Biochemist: The target is a PAAR repeat-containing protein from Burkholderiaceae: MKEREIIYWVATVGSTTERGGRISKVSRGAEFDGFKAALVGDTVTCDDGTEAIILDGSGFAAMWADKPFALVGSRLSNGDRIATTPQTAFGIPVKEGVTIPGLFEPGYVAPRASDAGSDHV

The starting design is a 72-residue minibinder: MLEEIYEKLLSLEKKGDVEGMLKVIEKYMKEVKDPEVENHLGMIEFWLENLPEYRKEIKPLIKMFYDEFVNQ

Predicted structure:
Amino acid sequence: MKEREIIYWVATVGSTTERGGRISKVSRGAEFDGFKAALVGDTVTCDDGTEAIILDGSGFAAMWADKPFALVGSRLSNGDRIATTPQTAFGIPVKEGVTIPGLFEPGYVAPRASDAGSDHV
Amino acid sequence: MLEEIYEKLLSLEKKGDVEGMLKVIEKYMKEVKDPEVENHLGMIEFWLENLPEYRKEIKPLIKMFYDEFVNQ
């Protein structure tokens, strides 16, 4: 028996947006099921030929080079949203009672582990 | 030394030894000074502490460590 769960799948090259944009290139080479994953800060090629910037994503749940992955549902700088992804191999499960730091939070920066040890006792 | 961290985490994940993986991360977190490596280990630690029932998702996170930091 499965509780209702929500999984936000990682967006990749080939993902489309609500306003008809598409992720055509990514800055890093992480792959899920052979699709190159997009990160916060990567761009979407919009239907009108302009580019928009991916603003939020997975937060601390999944990061590559200090950047969260873009997800289905991630917001873009022009008000668009990522709507689809070609892969269902990796996603961020949202579970009641568990807070994912930075999930869908624009400008999220991962805490560094060394900051937790700045105690001078 | 990053390859050693990968091998230990992979071996322990195969055994389902969540506590063992947490101890490895905590030990090496103190020794590794690259902020990107520290962040990645902290991410795996977060899954182990809060989302341990999603073990299948932890394995790709360990592979990402290898791909980003070991197999350069």

How does it sit?

Structural biologist: Its third and fourth helices and their connecting loop rest mainly against target loops. Binder Met43, Phe46 and Trp47 cover the area around target Phe60 and Ala61, the loop meets target Lys95, and the fourth helix faces target Phe32, Trp64, Phe69 and Phe90. All structures and effects described here are computed rather than measured.

Biochemist: With E68D in the binder, is binding tightened or loosened?

Structural biologist: Loosened, by the look of the prediction. Glu68, in the fourth helix, lies against target Trp64. Aspartate keeps the charge but may be too short to reach, though the variant cannot be placed reliably.

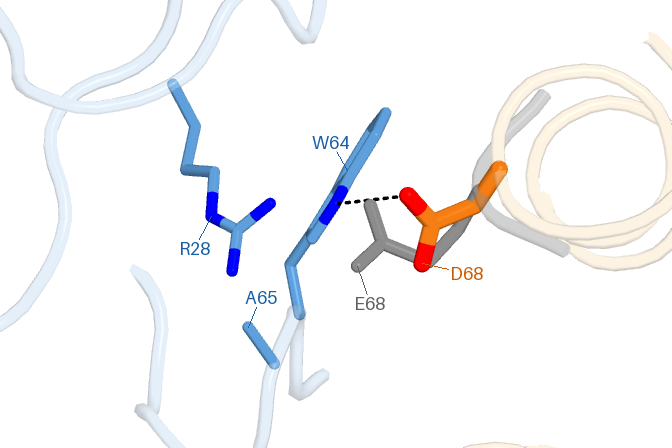
E68D near target Trp64 and Ala65, with the old side chain gray, the new one orange and target residues blue. Each close-up shows one of several predicted models, with close polar atoms joined by dashes; the text goes by what most predictions agree on, which may be fewer bonds.

Biochemist: Might the L51M variant be expected to bind more poorly?

Structural biologist: No, predicted binding is similar. The loop's Leu51 touches target Lys95 and Val98. Methionine keeps only Val98, apparently an adequate hydrophobic substitute. The starting design remains the template we build on.

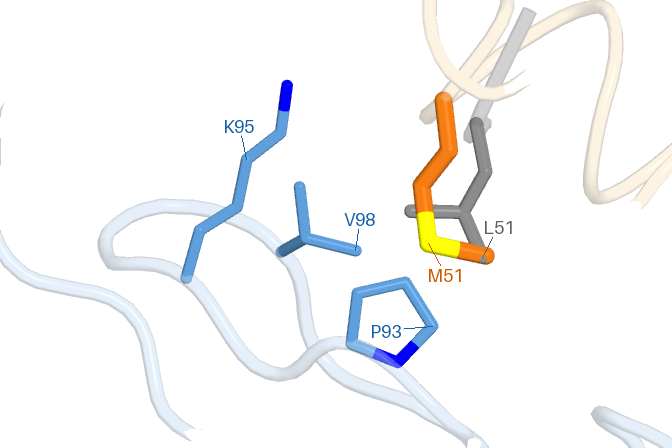
L51M beside target Pro93, Lys95 and Val98.

Biochemist: Suppose M43I, N50D and E53V were present. Would it become a poorer binder?

Structural biologist: Yes, a poorer one is predicted, with no dependable placement. Branched isoleucine may fit badly where Met43 lines target residues 60 to 63, Asp50 brings charge near target Val98, and valine cannot keep Glu53's salt bridge to target Lys95. Any could contribute.

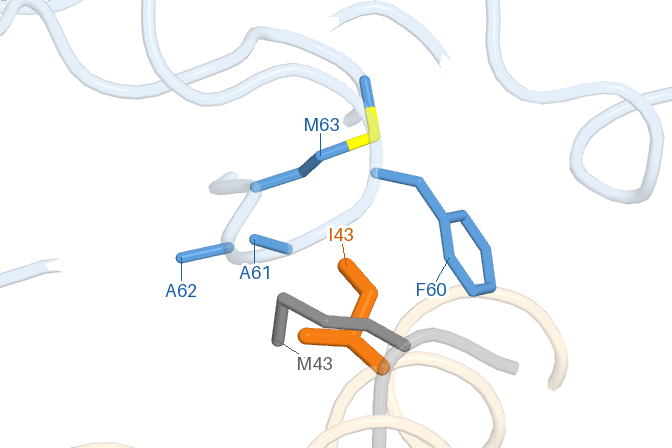
M43I beside target Phe60 through Met63.

Biochemist: Does F46L tighten or loosen binding?

Structural biologist: It is predicted to loosen it. Phe46, in the third helix, nestles against target Phe60, Ile100 and Pro101. The variant's position is uncertain, but leucine probably fills that hydrophobic patch less fully than the ring.

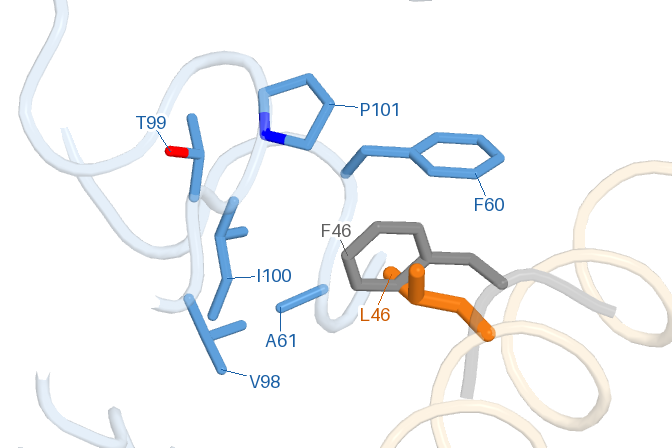
F46L among target Phe60, Ile100 and Pro101.

Biochemist: Might E36L, M43F and L51Q together weaken binding?

Structural biologist: Yes, poorer binding is expected. Replacing Glu36 removes a like charge near target Asp66, but binder Phe43 may crowd target residues 60 to 63, and Gln51 puts a polar group by target Val98. No clear binding mode emerges to separate these effects.

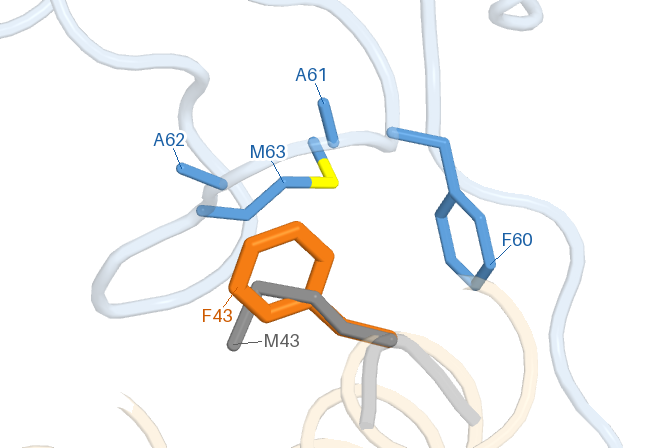
M43F, laid onto the earlier design's pose, near target Phe60 through Met63.

Biochemist: Suppose it carried M43R and E68Q. Would it be a poorer binder?

Structural biologist: No, a better one, as modelled. Arg43 keeps methionine's packing and adds a hydrogen bond to the backbone of target Phe60. Gln68 stays against target Trp64 and bonds to the backbone of target Ala65, while binder Met64 gains target Phe90. Both changes add a hydrogen-bond donor without sacrificing reach, so either could help. This becomes the template.

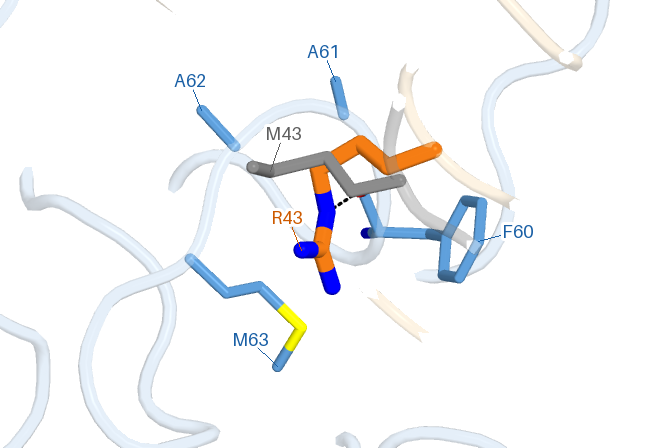
M43R alongside target Phe60 through Met63.

Biochemist: With P60I, is binding tighter or looser?

Structural biologist: Much tighter, the prediction says. Both residues touch target Phe90, but isoleucine offers a larger hydrophobic surface and restores a backbone NH, which may steady the fourth helix. Elsewhere, binder Phe46 and Asn50 settle against target Val98, and Asn50's backbone bonds to target Lys95. The change is carried forward.

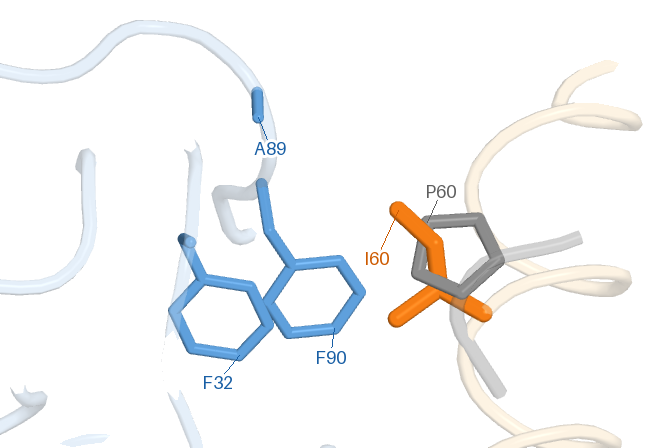
P60I near target Phe32, Ala89 and Phe90.

Biochemist: Might M64E with D67Y bind more poorly?

Structural biologist: Yes, far poorer binding is expected, without a trustworthy pose. Met64 sits among target Phe32, Trp64, Phe69 and Phe90, where burying a charge is probably costly. Tyrosine might also crowd target Trp64, which Asp67 touches.

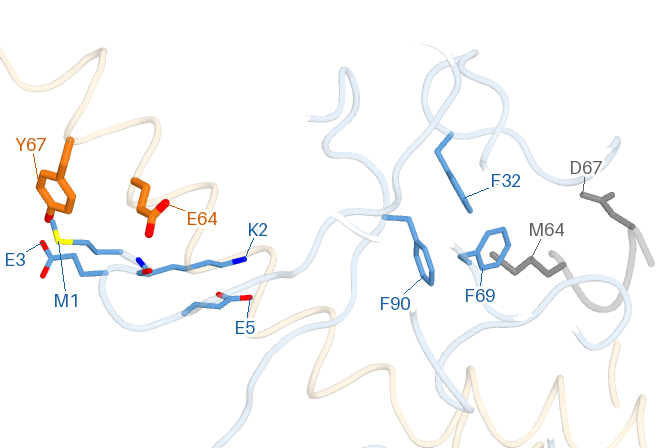
M64E and D67Y, laid onto the earlier design's pose, with target Phe32, Phe69 and Phe90.

Biochemist: Would Y54R, L61H and D67A make it a poorer binder?

Structural biologist: Yes, according to the prediction. Arg54 stays on target Pro93 and forms a salt bridge with target Glu5, and His61 bonds to the backbone of target Ala61. But Ala67 only grazes target Trp64, and other contacts with target Lys95 and Val98 disappear, perhaps outweighing the new bonds.

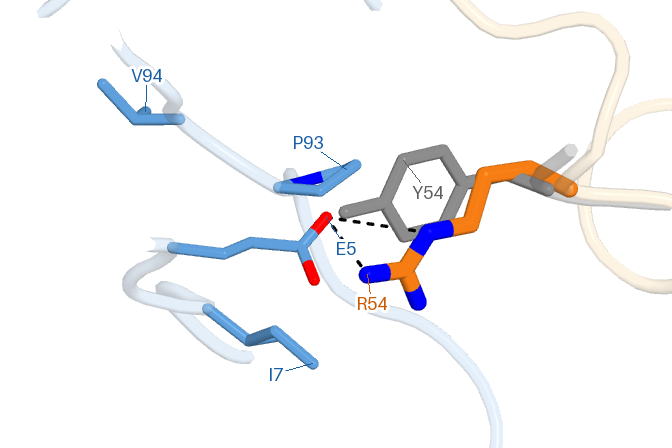
Y54R near target Glu5 and Pro93.

Biochemist: Do E38I, G42A and E57A tighten or loosen binding?

Structural biologist: They tighten it, as computed. Ile38 gives up glutamate's contact with target Ala113, Ala42 skims target Phe60 as glycine does, and Ala57 stays on target Phe90. Binder Ile60 gains target Phe32, and binder Leu61 gains Phe90. Alanine's helix preference or the loss of charge near aromatic rings may help. This is the new template.

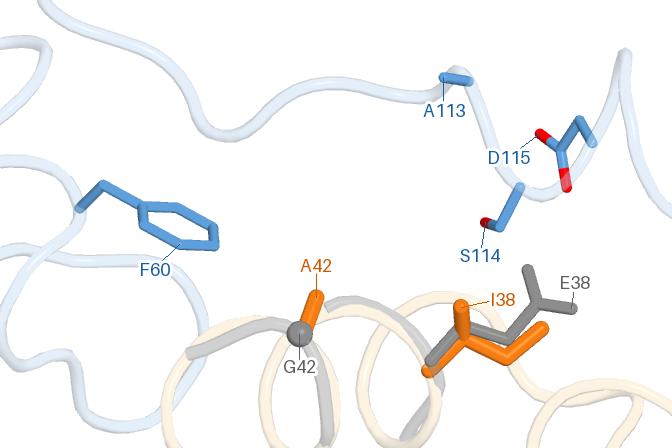
E38I and G42A with target Phe60 and Ala113.

Biochemist: Should we expect poorer binding from R43M with L51V?

Structural biologist: Yes, much poorer binding is predicted. Methionine loses arginine's hydrogen bond to target Phe60 and its packing on target Ala61. The shorter valine lets go of target Pro93, Lys95 and Val98. Both losses plausibly matter.

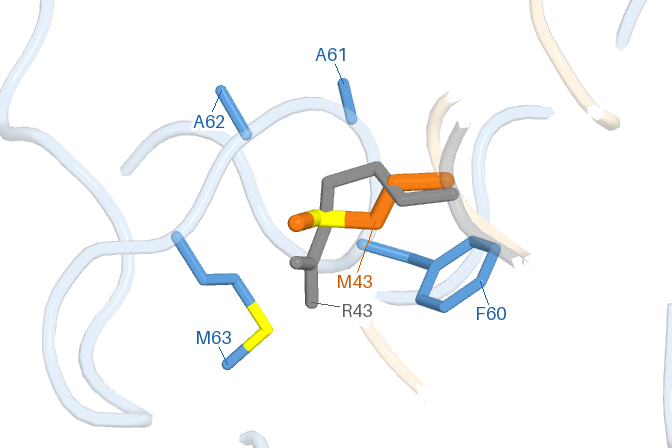
R43M beside target Phe60 through Met63.

Biochemist: Suppose L51Q, E53K and K56E were present. Would binding suffer?

Structural biologist: Yes, greatly, as modelled. Gln51 bonds to the backbone of target Pro93 but loses leucine's contacts with target Lys95 and Val98. Lys53 pairs with target Glu5 instead of Lys95, and Glu56 loses a faint touch on target Ala89. The loop's hold around Lys95 seems hard to replace.

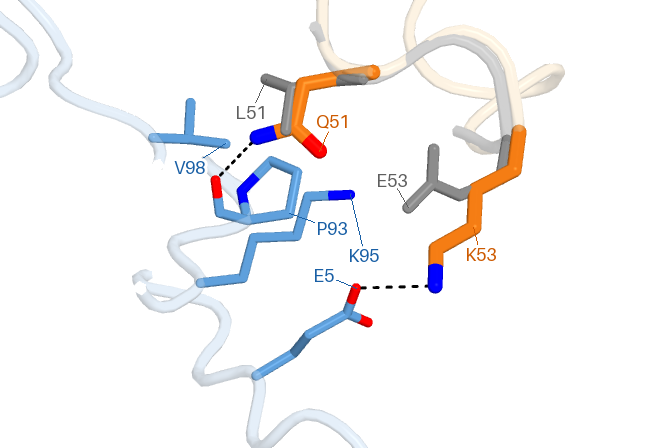
L51Q and E53K with target Glu5, Pro93, Lys95 and Val98.

Biochemist: With E36D, is binding tightened or loosened?

Structural biologist: Loosened, going by the prediction. In this template, the third helix's Glu36 bonds to the backbone of target Ala65. The shorter aspartate instead forms a salt bridge with target Arg112, apparently a poor trade.

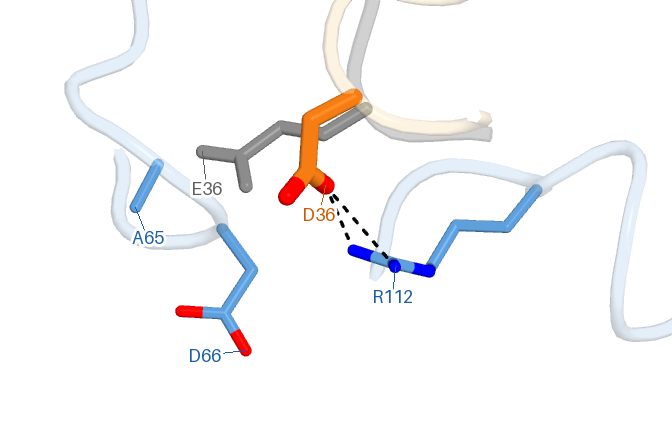
E36D near target Ala65, Asp66 and Arg112.

Biochemist: Might the A42S variant bind more poorly?

Structural biologist: Yes, far poorer binding is expected. Either residue only brushes target Phe60, and binder Ile38 and Phe46 even gain packing, so the contacts don't explain it. Serine's weaker helix preference is one possibility.

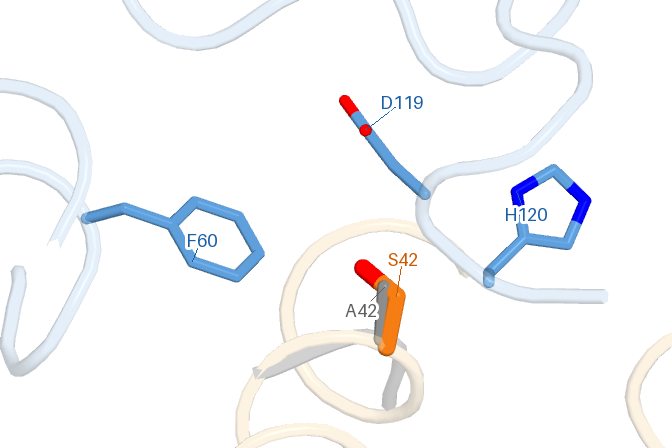
A42S near target Phe60, Asp119 and His120.

Biochemist: With A57G and Q68M present, would it be a poorer binder?

Structural biologist: Yes, a poorer one is predicted. Glycine nearly loses alanine's contact with target Phe90 and may loosen the fourth helix; binder Leu61 also leaves that ring, though binder Trp47 reaches it. Met68 still touches target Trp64, but lacks glutamine's hydrogen bond to target Ala65.

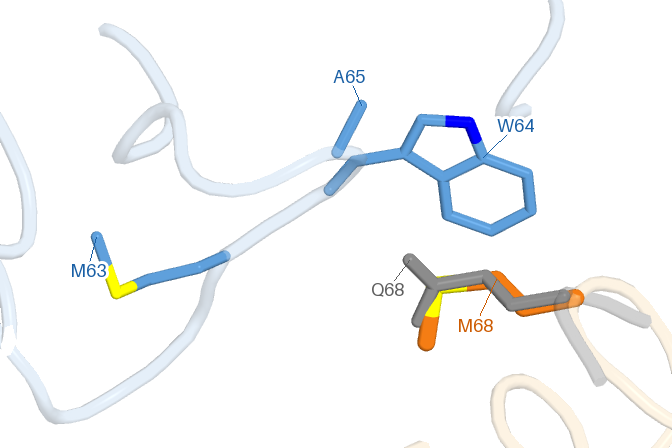
Q68M beside target Met63, Trp64 and Ala65.

Biochemist: Does Q68F tighten or loosen binding?

Structural biologist: Modelled binding loosens. Phenylalanine keeps the contact with target Trp64 but loses the bond to target Ala65, and binder Met64 and Asp67 come off Trp64. Hydrophobic bulk seems no substitute for the amide.

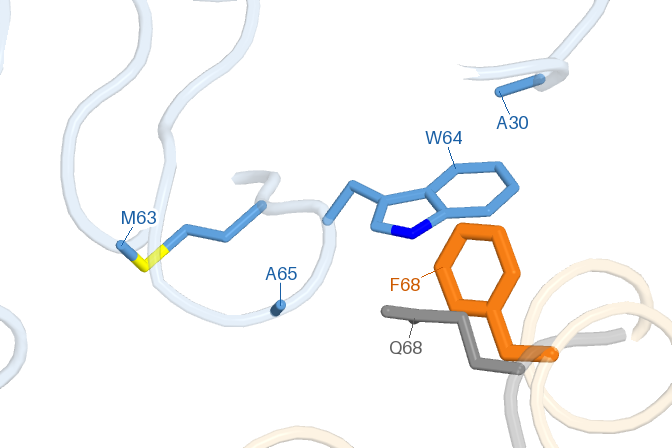
Q68F beside target Ala30, Trp64 and Ala65.

Biochemist: Might E36D with Y54K bind more poorly?

Structural biologist: Yes, weaker binding is expected. Asp36 loses the bond to target Ala65 and finds no steady partner. Lys54 keeps tyrosine's contact with target Pro93 and adds a salt bridge to target Glu5. Since E36D alone is also unfavorable, the lysine's own effect is unclear.

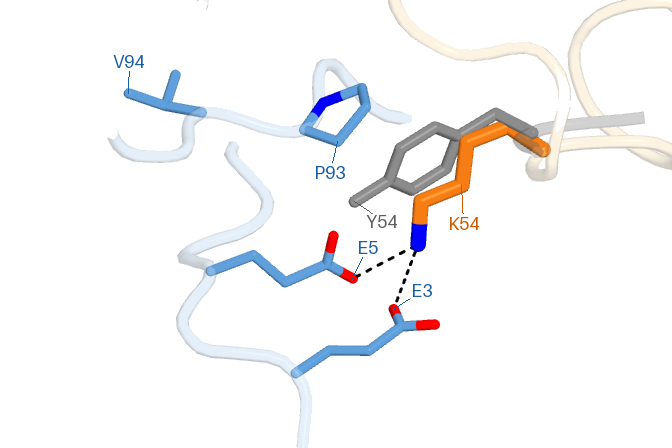
Y54K near target Glu5 and Pro93.

Biochemist: Which design comes out best overall?

Structural biologist: The one carrying E38I, G42A, M43R, E57A, P60I and E68Q, predicted to bind far better than the start: MLEEIYEKLLSLEKKGDVEGMLKVIEKYMKEVKDPEVINHLARIEFWLENLPEYRKAIKILIKMFYDQFVNQ

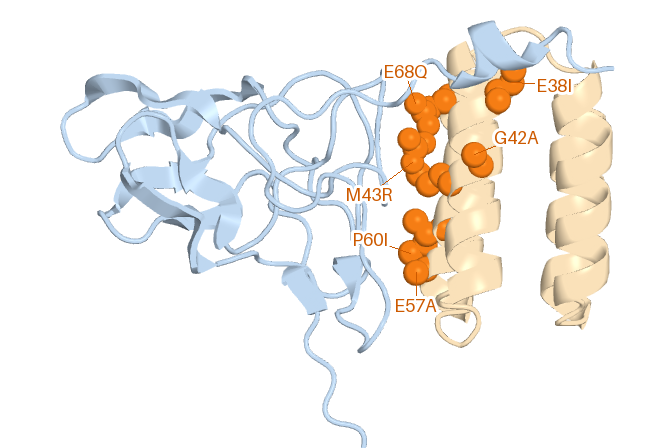
The final complex, with the target pale blue, the binder pale orange and side chains differing from the start as orange spheres.

Biochemist: So what does this target want from a binder?

Structural biologist: The predictions favor hydrophobic cover for two patches. Binder Phe46, Trp47 and Leu51 cover the target stretch from Ile92 to Pro101, with a ring preferred at 46 and leucine or methionine at 51. Binder Ala57, Ile60, Leu61 and Met64 meet the aromatic cluster around target Phe90, with Ile60 the clearest single gain.

Around these, they favor long polar side chains: binder Arg43, Glu36 and Gln68 bonding to the target backbone at Phe60 and Ala65, and Glu53 pairing with target Lys95. They disfavor aspartate at binder position 36 or 68, leucine at 46, phenylalanine at 68 and serine at 42. Combined changes also caution against charge at 64, valine or glutamine at 51, and new salt bridges that come at the cost of existing packing.